Fitting a minibinder to the YopX protein of Clostridium

A polar group that enters an interface gives up its water and needs a new partner, while a hydrophobic group needs a surface that fits it. This site on the Clostridium YopX protein presents both problems, with strands rich in nonpolar side chains lying beside loops that carry amides and charges. Our 66-residue binder has to accommodate the mixture.

Target sequence: MSKILKFKIFDTKINKIIQNINCCIDVNGQGVQSFSNKGFIEGTIKNKYLIPLQYTNKNDIKGTEIYDGYIIKREYEVLGGNDITGVVKFDECAWWIVNEIEQRSERLFDEIAIDIILGNKWENPELLKKLNIREEV

Starting binder: GEVEVEVAESENDSVRVFLVRVGGRSYYLVVNDKDAEIYKIFPKKDFLLVLVPSKSGEIPPFIILL

Predicted complex (target, then binder):
Amino acid sequence: MSKILKFKIFDTKINKIIQNINCCIDVNGQGVQSFSNKGFIEGTIKNKYLIPLQYTNKNDIKGTEIYDGYIIKREYEVLGGNDITGVVKFDECAWWIVNEIEQRSERLFDEIAIDIILGNKWENPELLKKLNIREEV
Amino acid sequence: GEVEVEVAESENDSVRVFLVRVGGRSYYLVVNDKDAEIYKIFPKKDFLLVLVPSKSGEIPPFIILL
């Protein structure tokens, strides 16, 4: 199985997802080092305000790439299926769709479901309450 | 020291991603140049000095803090 490595960066200082910058990311996605035009050694900055968002290697029904922290509506194609709307999260060696209010988690990689991207928790935090995923204000 | 580098598969045509392994640690070096090549890596105790020549201008060496 071929893994495609793609990343986006959420910049918490400007509240925007950015990409295509010179950077270095720890393999576990725990930290980002950015590179500036300052002198030799001082040009590398370990950034606490940059969050790496990894591509899950799964796309939604429209072919749009699903990243860490995306908000997904999952519709099961079976009669009586229990649809879930949740946030994409990596946990326990797998990708999950997590709804904290329903206290449910479903594996992202599932063969019989349709996934629809509604937004992401980084740029659209208001959707978490609106879609009954989390009660935070 | 021993540093292993490979090009990671990426479908983003704006960058090139390298997987850099050193001392049991692994890093993704993302360079905003789809044709980037690593010319040389000088491993030091607390960092890696990475030379990536640029065709369109001068880019300072990348320093990866270990």

Nothing here is measured: the structures are computed, and every effect on binding is a judgment drawn from a predicted interface. Each mutant is built on and compared with the incumbent, the best design so far. Target residues are marked as such; all others are the binder's.

1. Q: Val30, in binder strand 3, pairs its backbone with target Cys23 and rests against it. What does Val30→Leu do? A: The modelled interface improves, and the mutant becomes the incumbent. Leu30 keeps the pairing and also reaches target Phe7 and Ile25. The longer side chain probably buries hydrophobic surface that valine cannot reach.

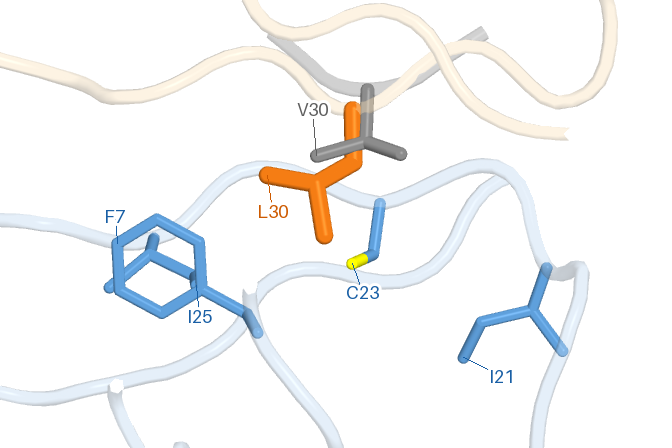
Val30→Leu near target Phe7, Ile21, Cys23 and Ile25, with the old side chain gray, the new one orange and target residues blue. Here and below, any dashes link polar atoms that lie close in one sampled model; a bond that most other predictions lack is treated as absent in the text.

2. Q: Loop residue Glu11 touches target Ile4, and Tyr27 lies on target Cys24 and Asp26. Ile63, in strand 6, contacts target Gly39, Phe40 and Ile41 while its backbone bonds to target Thr44. How does Glu11→Asp + Tyr27→Phe + Ile63→Pro fare? A: It is predicted to bind better, and all three substitutions are carried forward. Asp11 forms a salt bridge with target Lys6, despite the like charge of target Glu65 nearby. Phe27 keeps tyrosine's contacts, and Pro63 exchanges target Phe40 for Phe35. Ser10 also gains a hydrogen bond to the backbone of target Leu5. The charge pair may help, but the credit cannot be divided.

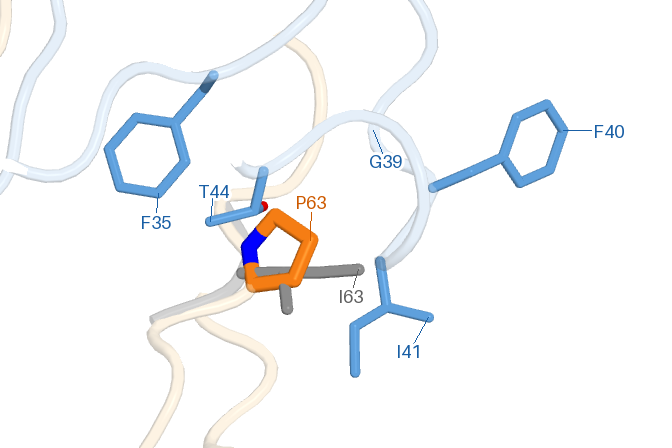
Ile63→Pro with target Phe35, Gly39, Phe40, Ile41 and Thr44.

3. Q: Glu9, in a loop, hydrogen-bonds to target Ser2 and pairs its backbone with target Leu5, which Val17 of strand 2 only grazes. What follows from Glu9→Leu + Val17→Ile? A: The modelled interface is about as good as before, so the incumbent stays. Leu9 gives up the side-chain bond but retains the pairing, and Ile17 settles against target Leu5. These changes may cancel, or both may matter little.

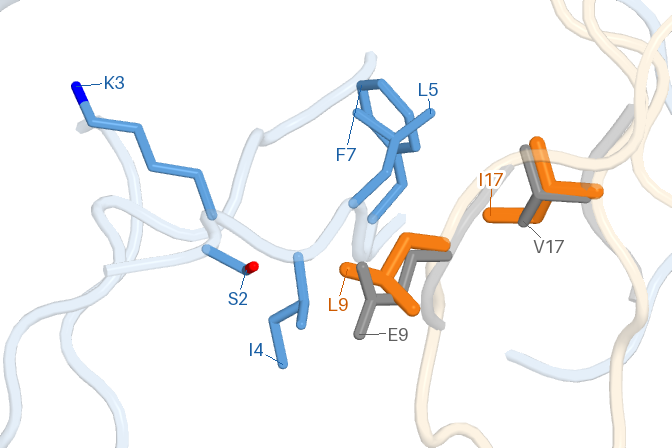
Glu9→Leu + Val17→Ile with target Ser2, Lys3, Ile4, Leu5 and Phe7.

4. Q: Ser26, in strand 3, touches target Val27 and pairs with its backbone, while Glu9 bonds to target Ser2 and Leu5. What about Glu9→Leu + Ser26→Leu? A: The modelled interface deteriorates. Leu9 now loses both bonds, and Leu26 keeps its pairing without the side-chain contact. Since the previous mutant tolerates Leu9, suspicion falls on Leu26 or the combination.

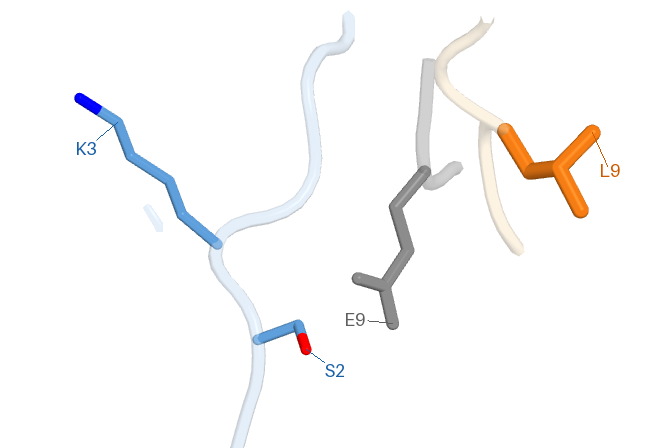
Glu9→Leu beside target Ser2 and Lys3.

5. Q: Tyr28, in strand 3, covers target Leu5, Phe7, Ile25 and Val27, and Leu30 contacts target Phe7, Cys23 and Ile25. What happens when Tyr28→Leu + Leu30→Phe moves the aromatic ring along the strand? A: This mutant is predicted to bind worse. Backbone pairing at both positions survives, but Leu28 misses target Leu5 and Ile25, Phe30 misses target Phe7, and Glu9 loses its bonds. The patch appears to need the right shapes as well as nonpolar character.

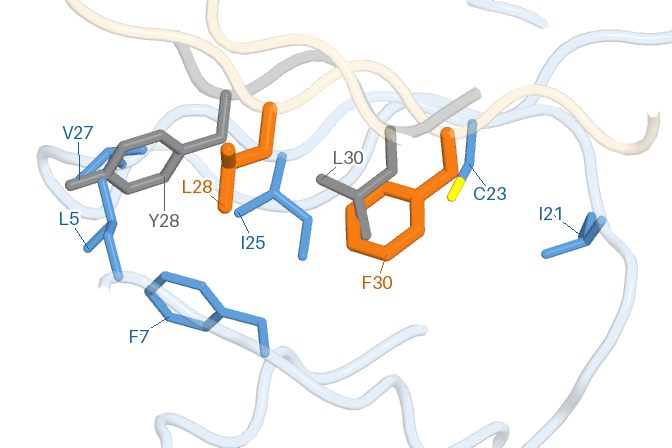
Tyr28→Leu + Leu30→Phe with target Leu5, Phe7, Cys23, Ile25 and Val27.

6. Q: Loop residue Ser14 brushes target Asn20, and Ile64, in strand 6, sits against target Cys24 and Phe35. What is the effect of Ser14→His + Ile64→Ser? A: The modelled interface deteriorates sharply, and the binder shifts position. His14 reaches target Asn20, but Ser64 has no lasting contact, and Phe47 leaves target Ile41. Removing a hydrophobic support at 64 is a plausible cause, though neither substitution is tested alone.

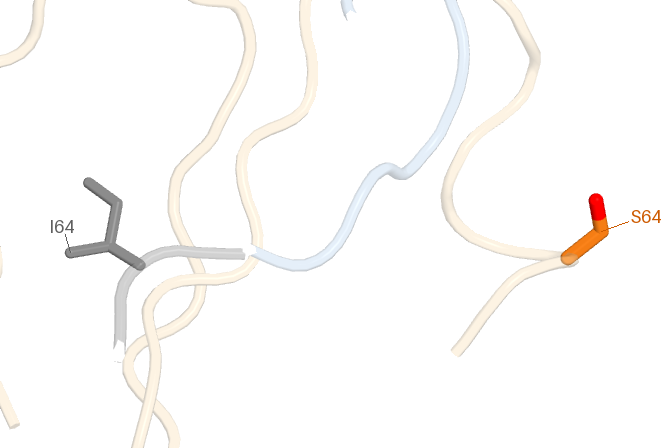
Ile64→Ser, with the old binder laid onto the new pose and no target residue near enough to draw.

7. Q: Asn32, in the loop after strand 3, touches target Asn20, hydrogen-bonds to its backbone, and uses its own backbone to bond to target Asn22. How does the longer amide of Asn32→Gln compare? A: Predicted binding is worse. Gln32 keeps those interactions and adds a bond to the backbone of target Ile21, while Leu65 loses target Ile41. The contacts do not readily explain the decline; an extra hydrogen bond is no guarantee of a gain.

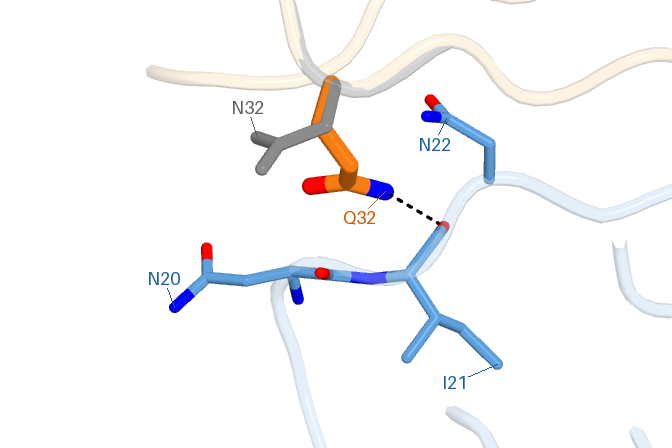
Asn32→Gln with target Asn20, Ile21 and Asn22.

8. Q: Loop residue Asn12 lightly touches target Lys6 and Asn20. What does the added charge of Asn12→Asp do? A: The modelled interface is essentially no better or worse, and the incumbent remains. Asp12 only skims target Lys6, forming no salt bridge. Glu9 loses its bond to target Ser2, which suggests that this bond is dispensable.

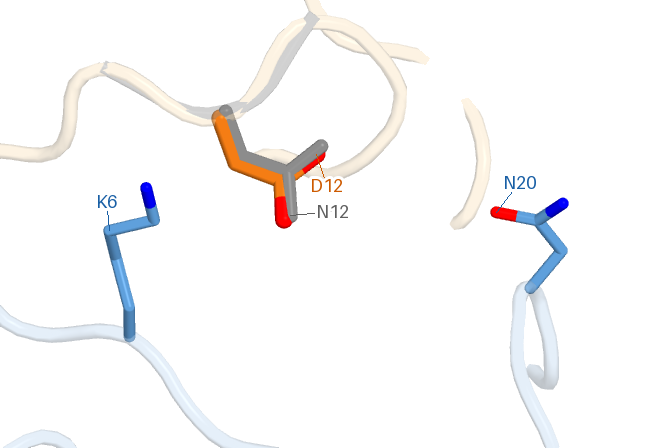
Asn12→Asp with target Lys6 and Asn20.

9. Q: Asp11 forms a salt bridge with target Lys6, Asn12 grazes that lysine, and Asn32 bonds to target Asn20 and Asn22. How does Asp11→Asn + Asn12→Asp + Asn32→Glu turn out? A: It is predicted to bind worse. Asp12 rests on target Lys6, but Asn11 offers only a neutral hydrogen bond. Glu32 loses the bond to the backbone of target Asn20, as expected if that bond needs an amide donor. With Asp12 neutral on its own, the other two substitutions are the likelier causes.

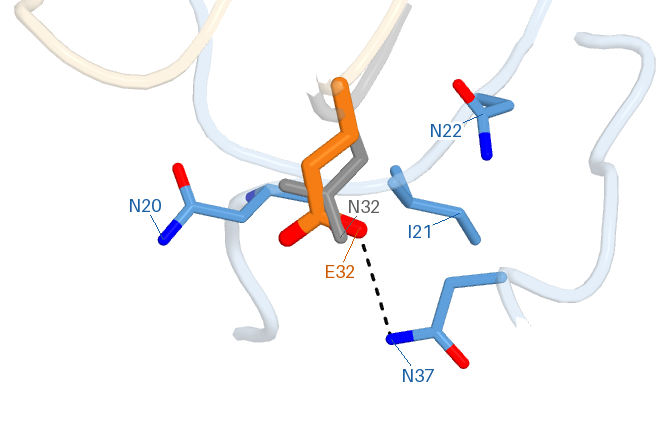
Asn32→Glu with target Asn20, Ile21, Asn22 and Asn37.

10. Q: In strand 3, Phe27 lies on target Cys24 and Asp26, and Leu29 on target Phe35; loop residue Pro60 meets target Asn37. What comes of Phe27→Trp + Leu29→Gln + Pro60→Gln? A: The modelled interface deteriorates. Trp27 adds contact with target Ile25, Gln29 trades target Phe35 for a bond to the backbone of target Cys23, and Gln60 finds no stable partner. Exchanging nonpolar contact for a polar bond may be costly, but the three effects are entangled.

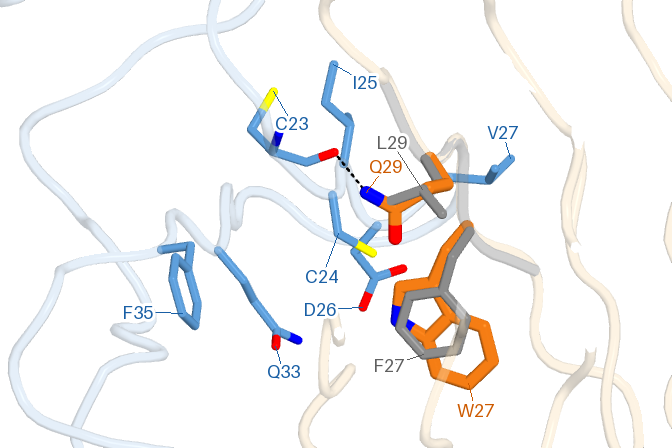
Phe27→Trp + Leu29→Gln with target Cys23, Cys24, Ile25, Asp26 and Phe35.

11. Q: Glu9 bonds to target Ser2 and Leu5, and Leu29 leans on target Phe35. How does the chemically conservative pair Glu9→Asp + Leu29→Met fare? A: It is predicted to bind far worse. Asp9 loses both bonds, and Met29 contacts target Cys24 instead of Phe35. Ser10 and Pro63 also lose their bonds to target Leu5 and Thr44. The pair seems to loosen several attachments at once, although either substitution could be responsible.

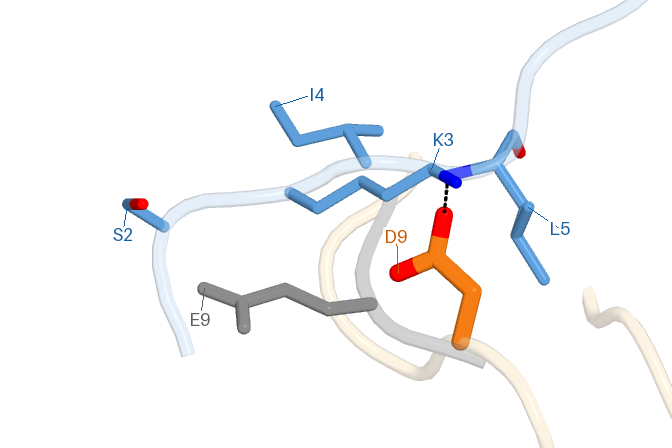
Glu9→Asp with target Ser2, Lys3, Ile4 and Leu5.

12. Q: Ser26 pairs with target Val27, Phe27 contacts target Cys24 and Asp26, and Tyr28 spans target Leu5, Phe7, Ile25 and Val27. What does Ser26→Arg + Phe27→Val + Tyr28→Phe do to this stretch? A: The modelled interface deteriorates greatly. Arg26 preserves serine's contacts, but Val27 hardly reaches the target, Phe28 no longer packs against target Ile25, and Glu9 comes unbonded. Reduced coverage of the target strand is a reasonable explanation that singles out no one substitution.

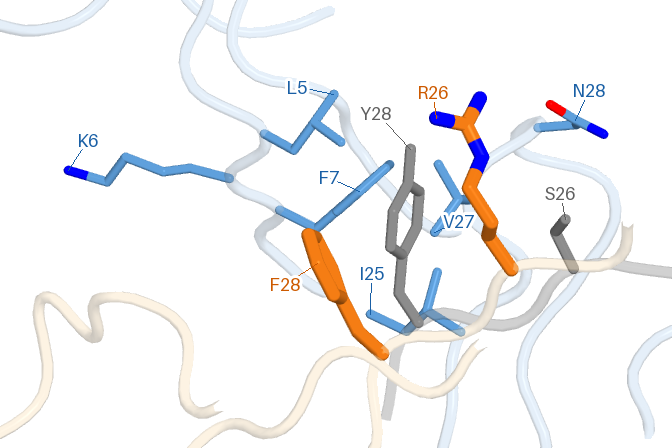
Ser26→Arg + Tyr28→Phe with target Leu5, Phe7, Ile25, Val27 and Asn28.

13. Q: Phe47, in strand 5, rests on Ile41 in a target helix. What is the result of Phe47→Asp? A: Predicted binding is far worse, and the binder can no longer be placed reliably. A carboxylate is a poor partner for isoleucine, and losing the ring may also unsettle the binder's own fold. Without a trustworthy pose, both ideas remain inferences.

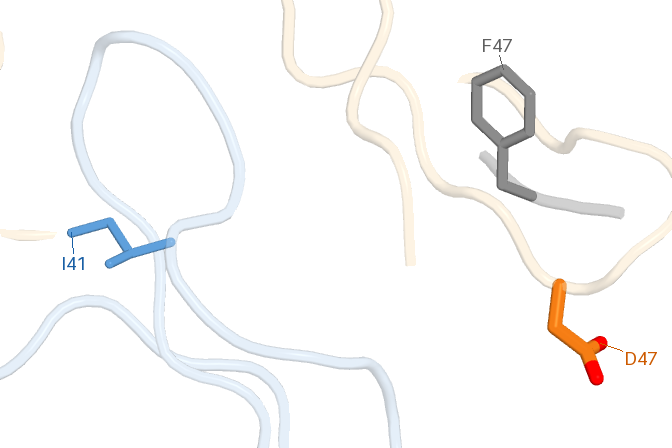
Phe47→Asp beside target Ile41.

14. Q: Ser26 pairs with target Val27, loop residue Ser56 has no regular partner, and Pro60 touches target Asn37. What about Ser26→Glu + Ser56→Asn + Pro60→Gln? A: Predicted binding is about the same, and the incumbent is kept. Glu26 holds serine's contacts, Asn56 stays unengaged, and Gln60 merely grazes target Asn22. These positions appear to tolerate polar replacements, and the contact with target Asn37 seems minor.

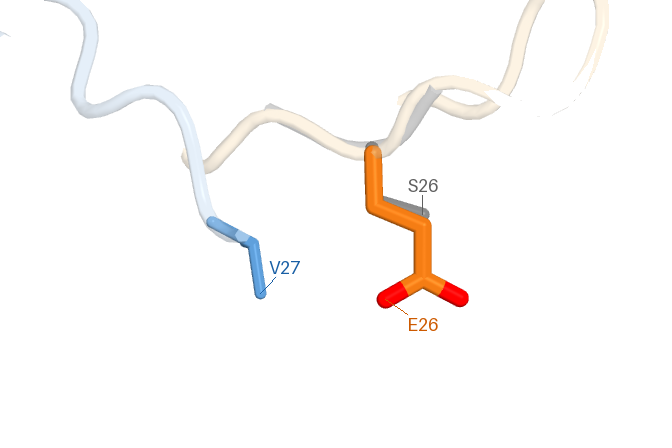
Ser26→Glu beside target Val27.

15. Q: Phe27 touches target Cys24 and Asp26, Tyr28 covers the patch around target Phe7 and Ile25, and Val31 brushes target Asn22. How does Phe27→Tyr + Tyr28→Glu + Val31→Glu compare? A: The mutant is predicted to bind much worse, with no dependable pose from which to read contacts. Earlier incumbents accommodate Tyr27, so the glutamates are more suspect, particularly Glu28, which would bring a charge to a nonpolar surface.

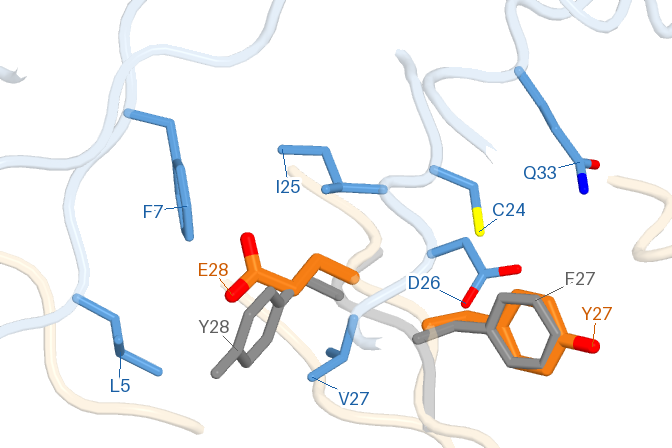
Phe27→Tyr + Tyr28→Glu, laid onto the earlier design's pose, with target Leu5, Phe7, Cys24, Ile25, Asp26 and Val27.

16. Q: Asn12 makes slight contact with target Lys6 and Asn20, and Ser14 with target Asn20. What does Asn12→Asp + Ser14→Asn do? A: The modelled interface improves, making this the new incumbent. Asp12 rests against target Lys6 and Asn14 against target Asn20; Asn32 gains target Ile21, while Val15 lets go of target Asn20. Because Asp12 alone is neutral, the gain probably comes from Asn14 or from the pair seating this polar loop together.

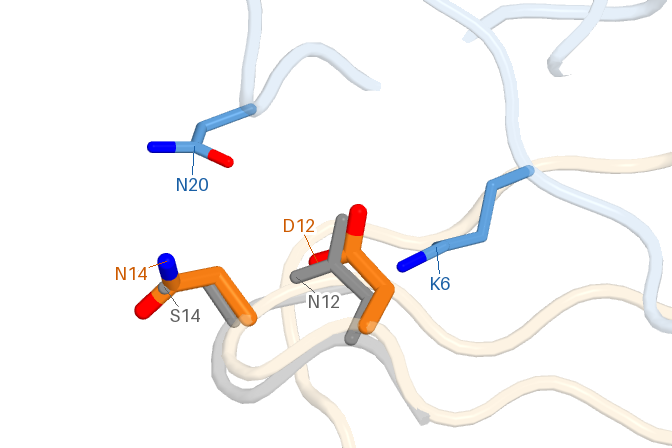
Asn12→Asp + Ser14→Asn with target Lys6 and Asn20.

17. Q: Val17 sits just within reach of target Leu5. What does Val17→Ile do by itself? A: Predicted binding holds roughly steady, and the substitution is not retained. Ile17 contacts target Leu5 and Phe7, but perhaps adds little to a patch that Tyr28 already covers.

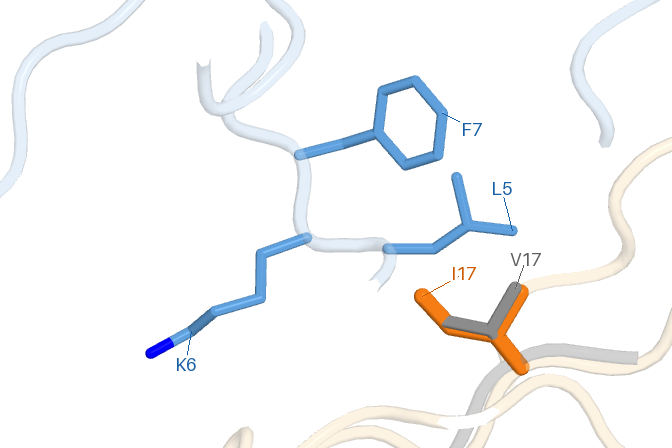
Val17→Ile with target Leu5, Lys6 and Phe7.

18. Q: Loop residue Ser10 hydrogen-bonds to the backbone of target Leu5, and Phe27 lies on target Cys24 and Asp26. How does Ser10→Asn + Phe27→Trp fare? A: The modelled interface deteriorates. Trp27 again reaches target Ile25, but Asn10 loses the bond, and Asp12 and Asn14 slip off their partners. The loop may depend on the small serine, although Trp27, present in two mutants that both decline, could share the blame.

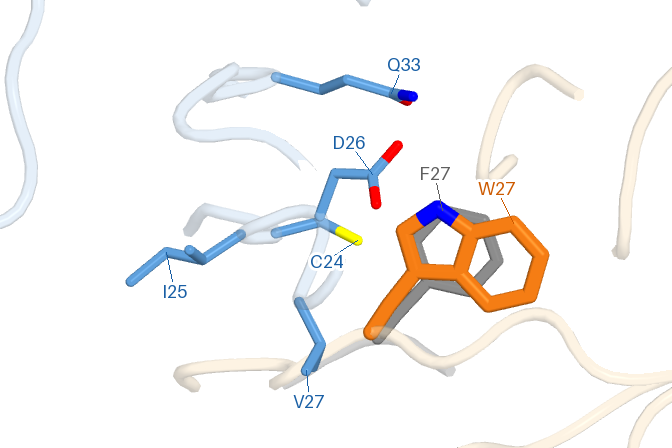
Phe27→Trp with target Cys24, Ile25, Asp26, Val27 and Gln33.

The best design overall is mutant 16, carrying Glu11→Asp + Asn12→Asp + Ser14→Asn + Tyr27→Phe + Val30→Leu + Ile63→Pro. It has a confidently modelled interface and is predicted to bind far better than the starting binder.

Final binder: GEVEVEVAESDDDNVRVFLVRVGGRSFYLLVNDKDAEIYKIFPKKDFLLVLVPSKSGEIPPFPILL

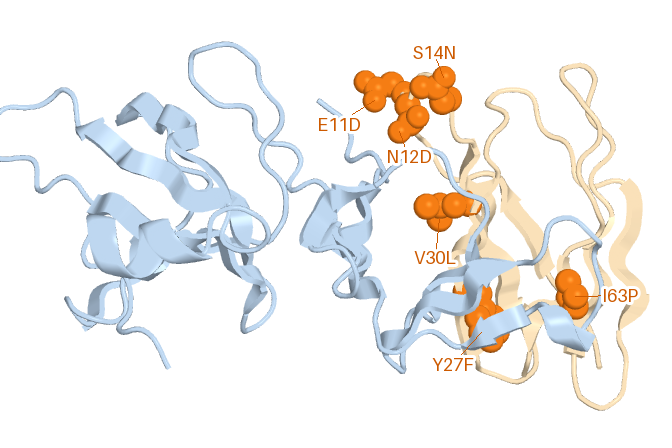
The whole final complex, with the target pale blue, the binder pale orange and side chains that differ from the start as orange spheres.

The predictions favor a binder whose strand 3 pairs, through positions 26, 28 and 30, with the backbone of target Val27, Ile25 and Cys23. Tyrosine at 28 and leucine at 30 cover the hydrophobic patch around target Phe7, with the leucine supported by a single substitution. Phe27 and Leu29 lie on target Cys24 and Phe35, while Phe47, Pro63 and Ile64 supply further nonpolar contact around target Ile41, Phe35 and Cys24.

In the loops, the predictions favor intact bonds from positions 9 and 10 to the backbone of target Leu5, aspartates at 11 and 12 beside target Lys6, and asparagines at 14 and 32 beside target Asn20. Positions 17, 56 and 60 look more forgiving. The clearest things to avoid are aspartate at 47 and glutamine at 32. Combined substitutions also warn, less directly, against smaller or polar residues at 27, 28, 29 and 64, and against tryptophan at 27.